Interviewer: The target is the RNA polymerase sigma-70 region 4 domain-containing protein from Collinsella tanakaei.

Target sequence: MTSREYFDQVRTAVADVRRAEETLDYWESRIDSLGGGSTGSCCGYRDPDRMTGKLSALWDARDRAERKLDGMVELQDEAIAVIGMVGDAGRASTSLWRDVLLDRYVLAMTYSEIAEKRGRSFASVRRAVSDALDWIDSGPGIEGLLHRIYKDTQVI

Starting binder: SDRRRALARDLLRLIDRFPDPDVRARFRAFARALSPDGDGSSALRGFFALRRALRDLLVRSGDGSDTEVEFDVYQAAARILRAARRR

In silico complex, binder last:
Amino acid sequence: MTSREYFDQVRTAVADVRRAEETLDYWESRIDSLGGGSTGSCCGYRDPDRMTGKLSALWDARDRAERKLDGMVELQDEAIAVIGMVGDAGRASTSLWRDVLLDRYVLAMTYSEIAEKRGRSFASVRRAVSDALDWIDSGPGIEGLLHRIYKDTQVI
Amino acid sequence: SDRRRALARDLLRLIDRFPDPDVRARFRAFARALSPDGDGSSALRGFFALRRALRDLLVRSGDGSDTEVEFDVYQAAARILRAARRR
Repeated sequence: MTSREYFDQVRTAVADVRRAEETLDYWESRIDSLGGGSTGSCCGYRDPDRMTGKLSALWDARDRAERKLDGMVELQDEAIAVIGMVGDAGRASTSLWRDVLLDRYVLAMTYSEIAEKRGRSFASVRRAVSDALDWIDSGPGIEGLLHRIYKDTQVI
Repeated sequence: SDRRRALARDLLRLIDRFPDPDVRARFRAFARALSPDGDGSSALRGFFALRRALRDLLVRSGDGSDTEVEFDVYQAAARILRAARRR
């Protein structure tokens, strides 16, 4: 697995949680709307079968959101450890690499947002991310870094 | 119970590092939703609100200063996220 493929999964996990949150917001709004009724409505009656169906959809949305959140947190914890090892490599550029990888993949920022935050050009940010990923792939590899992380957690 | 107390102490240390009133308010709402009387929806909602507030703060907070503080803040936020998941 390439470092870009690995870190793209982290960004995807963040996006998946956002979408799950939006779905949860949608169904919570639907249930509140049923209880509120419009001022133009002549009927305030709640259909029990329709309410049961919407409560089931709400419970499914909560369950999905919890699963996506669990996945995101696990990936972020691991990715932060990997990025920390990149920062510890002892090169002059490695603290910039750590920072832009955190911004790009864990905070899910765009290159333009990172450039503004760091006071750097768009091209400089994009190059720093690319250089960090190339360093991983040409050297230890994602699998090598992960092995070191999990070997360290096995040491008492 | 000792684990809950240790978690609460860690969370209190994190909140002291974030004087932002919005972060503090959402943290309190999240802690309230984690109570035995809280439901899963309230806890999940509180977690999303806290996560969003921390992300927004971290996105804005790097105006050329040492990023070590930002990395520590992000690690702290990730630990809150993970702790909130544990049952």

Designer: The structures and binding effects are all computed estimates, which only experiments could confirm.

Interviewer: The first step is G62T+G64S. What does it do?

Designer: Binder G62, in a loop, only grazes target K117 and R118, while G64, in helix 4, has no steady partner. Predicted binding becomes much stronger, making this the current lead. The binder repositions, T62 rests against K117, and S64 hydrogen-bonds to target R98 and D99. Adding side chains probably anchors this region, though neither mutation can be credited alone.

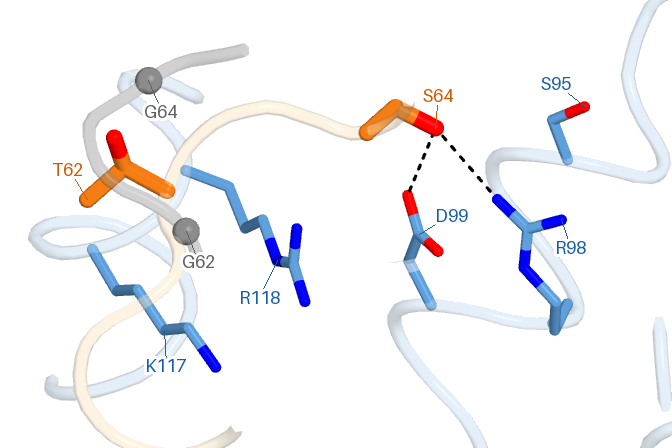
G62T+G64S near target R98, D99, K117 and R118, with the old binder overlaid on the new pose, old side chains gray, new ones orange and target residues blue. Here and below, any dashes link polar atoms that lie close in one sampled model; the description keeps to bonds found in a majority of the models.

Interviewer: What about R51Q, in helix 3?

Designer: In the current lead, R51 forms a salt bridge with target E21, lies against V73 and hydrogen-bonds to Q76. The mutant is predicted to bind much more weakly. The pose moves, and glutamine only brushes target M72, probably lacking the reach and charge this site favors.

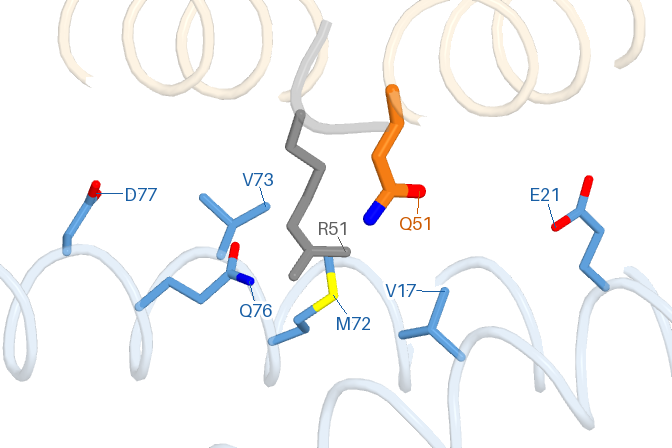
R51Q with target E21, M72, V73 and Q76.

Interviewer: And L58Y+T62I?

Designer: Binder L58, in helix 3, sits against target L102 and L107 and makes a backbone hydrogen bond with K117, which T62 also touches. Predicted binding weakens. The binder shifts, and neither new residue keeps a steady contact. Tyrosine's added hydroxyl or the loss of threonine's could be responsible.

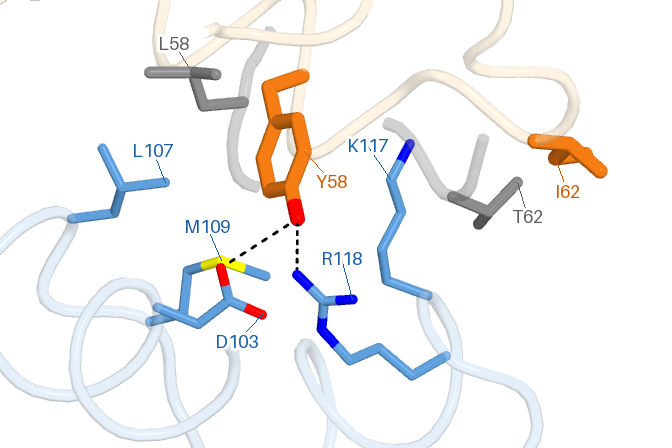
L58Y+T62I near target L107, K117 and R118, with the old binder overlaid on the new pose.

Interviewer: How does R51L fare?

Designer: It replaces the arginine that meets target E21, V73 and Q76. Binding comes out much weaker in the prediction. The pose is too uncertain to read contacts from, but a hydrophobic side chain apparently cannot replace arginine's polar interactions.

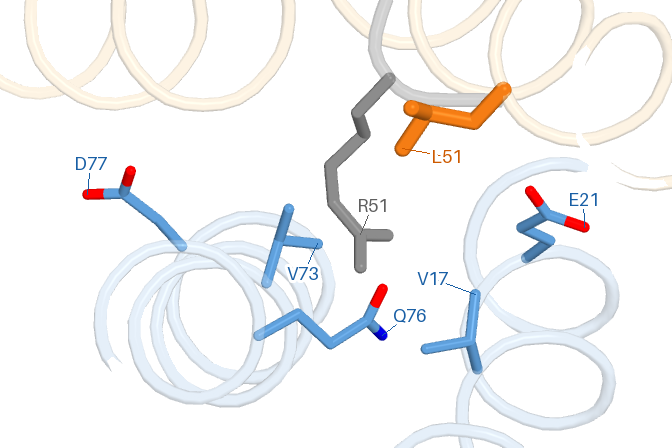
R51L with target E21, V73 and Q76.

Interviewer: What happens with R86A?

Designer: R86, near the end of binder helix 4, leans on target Y150 and T153. Predicted binding is about the same, so the current lead stays. Alanine just skims T153, suggesting that the lost packing contributes little.

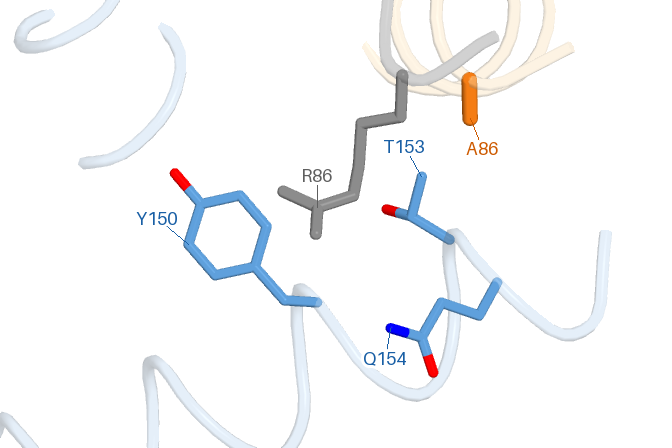
R86A with target Y150 and T153.

Interviewer: And R79K, in the same helix?

Designer: R79 has only a glancing contact with target D152. The prediction shows no real change in binding, and the mutation is not kept. Lysine settles against target I156, and this conservative swap probably disturbs little.

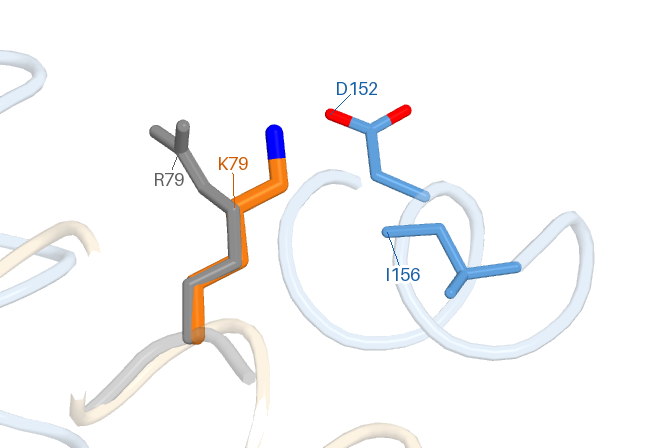
R79K with target D152 and I156.

Interviewer: What comes of R51Y+F71V?

Designer: R51 again meets target E21, V73 and Q76, while F71, in helix 4, nestles among target I80, I83, G84, R98 and L102. Much weaker binding is predicted. In a shifted pose, tyrosine grazes target V14 and valine retains only I80. Shrinking F71 plausibly leaves a gap, but losing R51 could explain the result by itself.

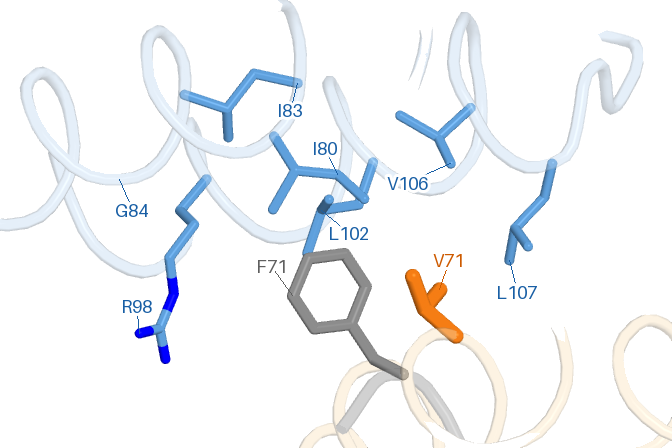
F71V with target I80, I83, G84, R98 and L102.

Interviewer: What does D63P do?

Designer: Binder D63, in the loop before helix 4, makes slight contact with target R118. Predicted binding turns much weaker. Proline does press against R118, so the local contacts don't explain it. It may constrain the loop unfavorably or remove a useful negative charge near that arginine.

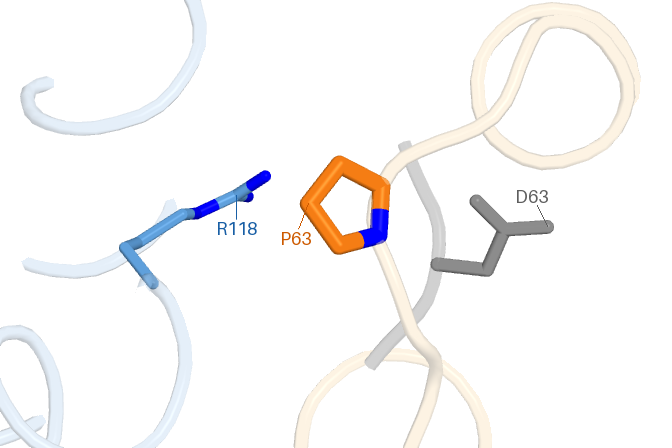
D63P with target R118.

Interviewer: And L58F?

Designer: L58 touches target L102 and L107, with its backbone bond to K117. Predicted binding holds about level, and leucine stays. Phenylalanine keeps all those contacts, so the site seems to accept a larger hydrophobic group without rewarding it.

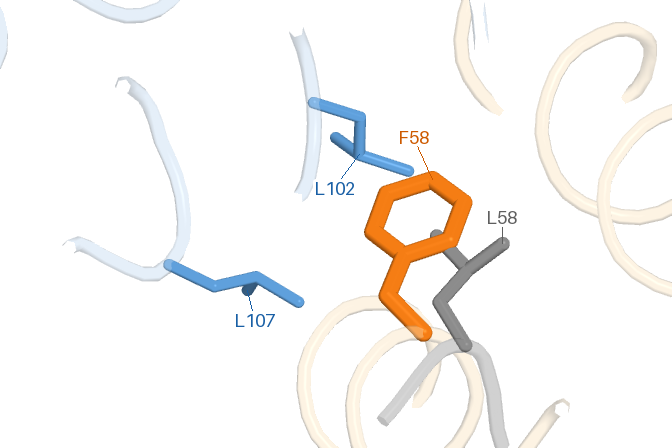
L58F with target L102 and L107.

Interviewer: How about R45M+R79V?

Designer: R45, in binder helix 3, forms a salt bridge with target E66 but also sits near the positive R62, and R79 grazes D152. The pair leaves predicted binding essentially unchanged and is not carried forward. Methionine lies against target L24, R62 and E66, and valine brushes I156. New packing and relieved repulsion may offset the lost salt bridge.

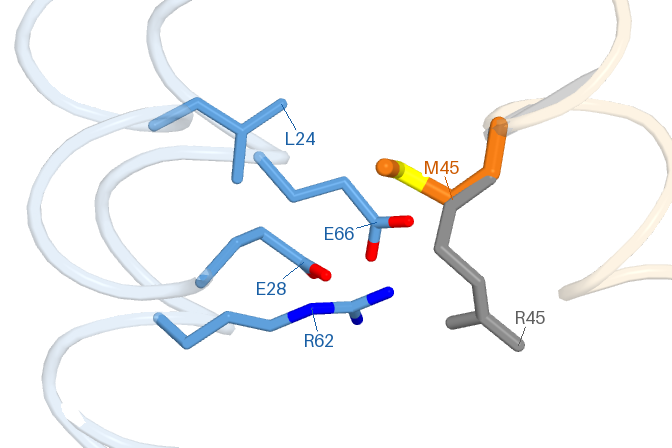
R45M with target L24, R62 and E66.

Interviewer: What is the effect of S1L+F47E?

Designer: S1, at the binder's tip, has no stable target contact, and F47, in helix 3, rests on target D77. Together the mutations make predicted binding much weaker. Neither new residue finds a steady partner. F47E is the likelier cause, since it trades an aromatic ring for a negative charge near an aspartate, but it is not tested alone.

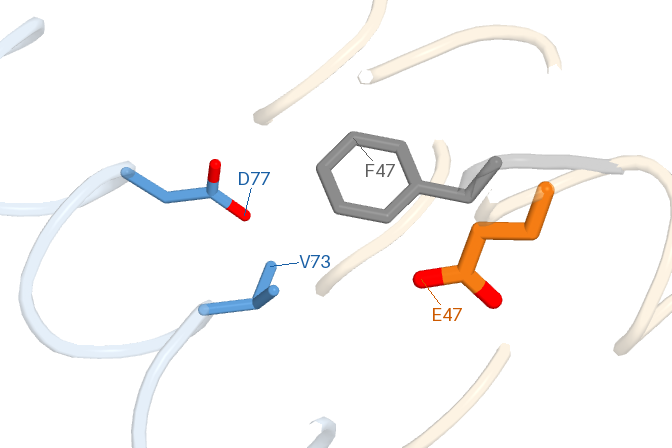
F47E with target V73 and D77.

Interviewer: And T67S?

Designer: T67, in binder helix 4, fits against target D99 and hydrogen-bonds to R118. Serine gives weaker predicted binding. It keeps the hydrogen bond but loses the D99 contact, which suggests that threonine's methyl group fills useful space.

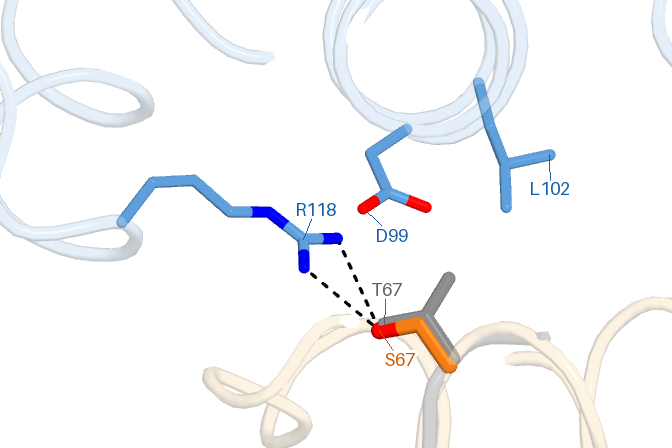
T67S with target D99 and R118.

Interviewer: What about R55H?

Designer: R55, in helix 3, makes a salt bridge with target E21. Here the prediction is for much weaker binding. The binder moves, and histidine touches target L107 and hydrogen-bonds to its backbone. Shorter and mostly uncharged, it probably cannot make up for the lost pairing with E21.

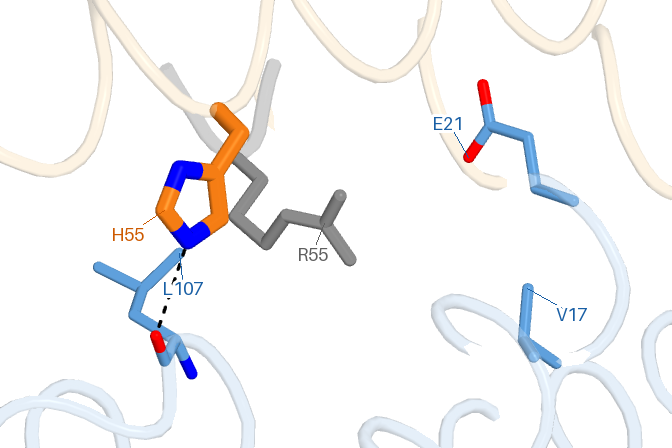
R55H with target E21 and L107.

Interviewer: How does Q75Y turn out?

Designer: Q75, in binder helix 4, lies against target I80. Predicted binding hardly moves, so the current lead stands. Tyrosine covers both I80 and A81, but binder F71 loses its contact with target R98, perhaps cancelling any gain.

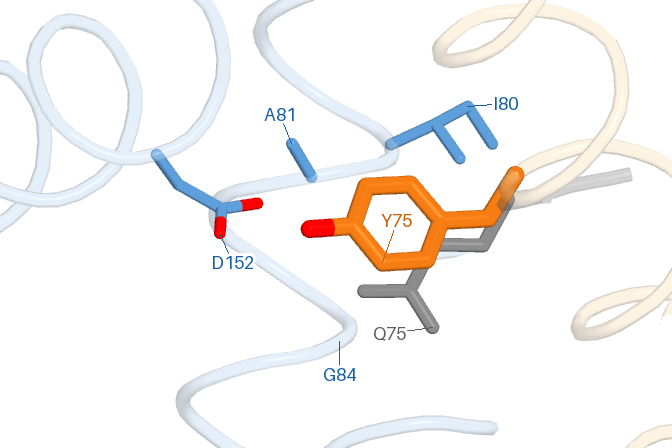
Q75Y with target I80 and A81.

Interviewer: And Q75N?

Designer: This shortens the same glutamine beside target I80. Predicted binding is stronger, and this becomes the current lead. Asparagine still touches I80, while binder R82 loses a hydrogen bond to target T153, so the contacts don't explain the gain.

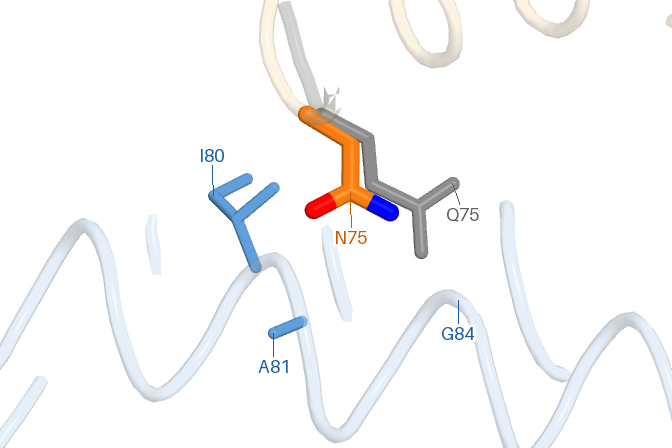
Q75N with target I80, A81 and G84.

Interviewer: Which design is best overall?

Designer: The one carrying G62T+G64S+Q75N. It has a confidently modelled interface and much stronger predicted binding than the starting binder.

Its sequence is: SDRRRALARDLLRLIDRFPDPDVRARFRAFARALSPDGDGSSALRGFFALRRALRDLLVRSTDSSDTEVEFDVYNAAARILRAARRR

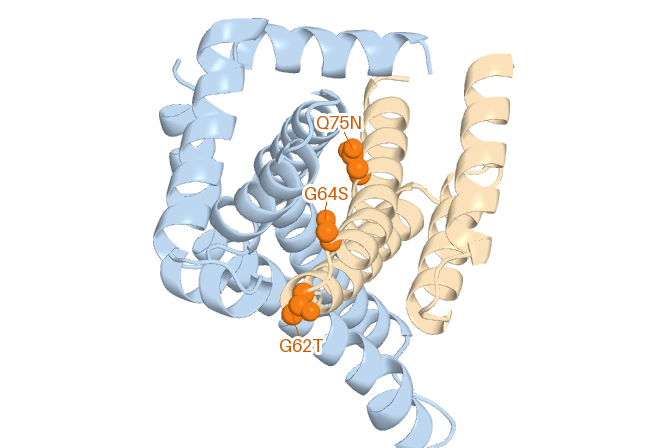
The final complex, with the target pale blue, the binder pale orange and side chains that differ from the start as orange spheres.

Interviewer: What does this target want from a binder?

Designer: On binder helix 3, the predictions favor long, positive side chains: R51 reaching target E21 and D77, and R55 reaching E21. Position 58 suits leucine or phenylalanine near target L102. Around the start of helix 4, they favor small hydroxyl-bearing residues: T62 and S64 as a pair, facing target K117, R118, R98 and D99, and T67 with its methyl group intact. Asparagine is preferred at 75, beside target I80.

Aromatic F47, against target D77, and F71, in the patch around I80, look worth keeping, though each is changed only alongside another mutation. Binder positions 45, 79 and 86 appear tolerant. The predictions argue against replacing R51 or R55 with neutral residues, putting proline at 63, combining Y58 with I62 and, less certainly, placing an acid at 47.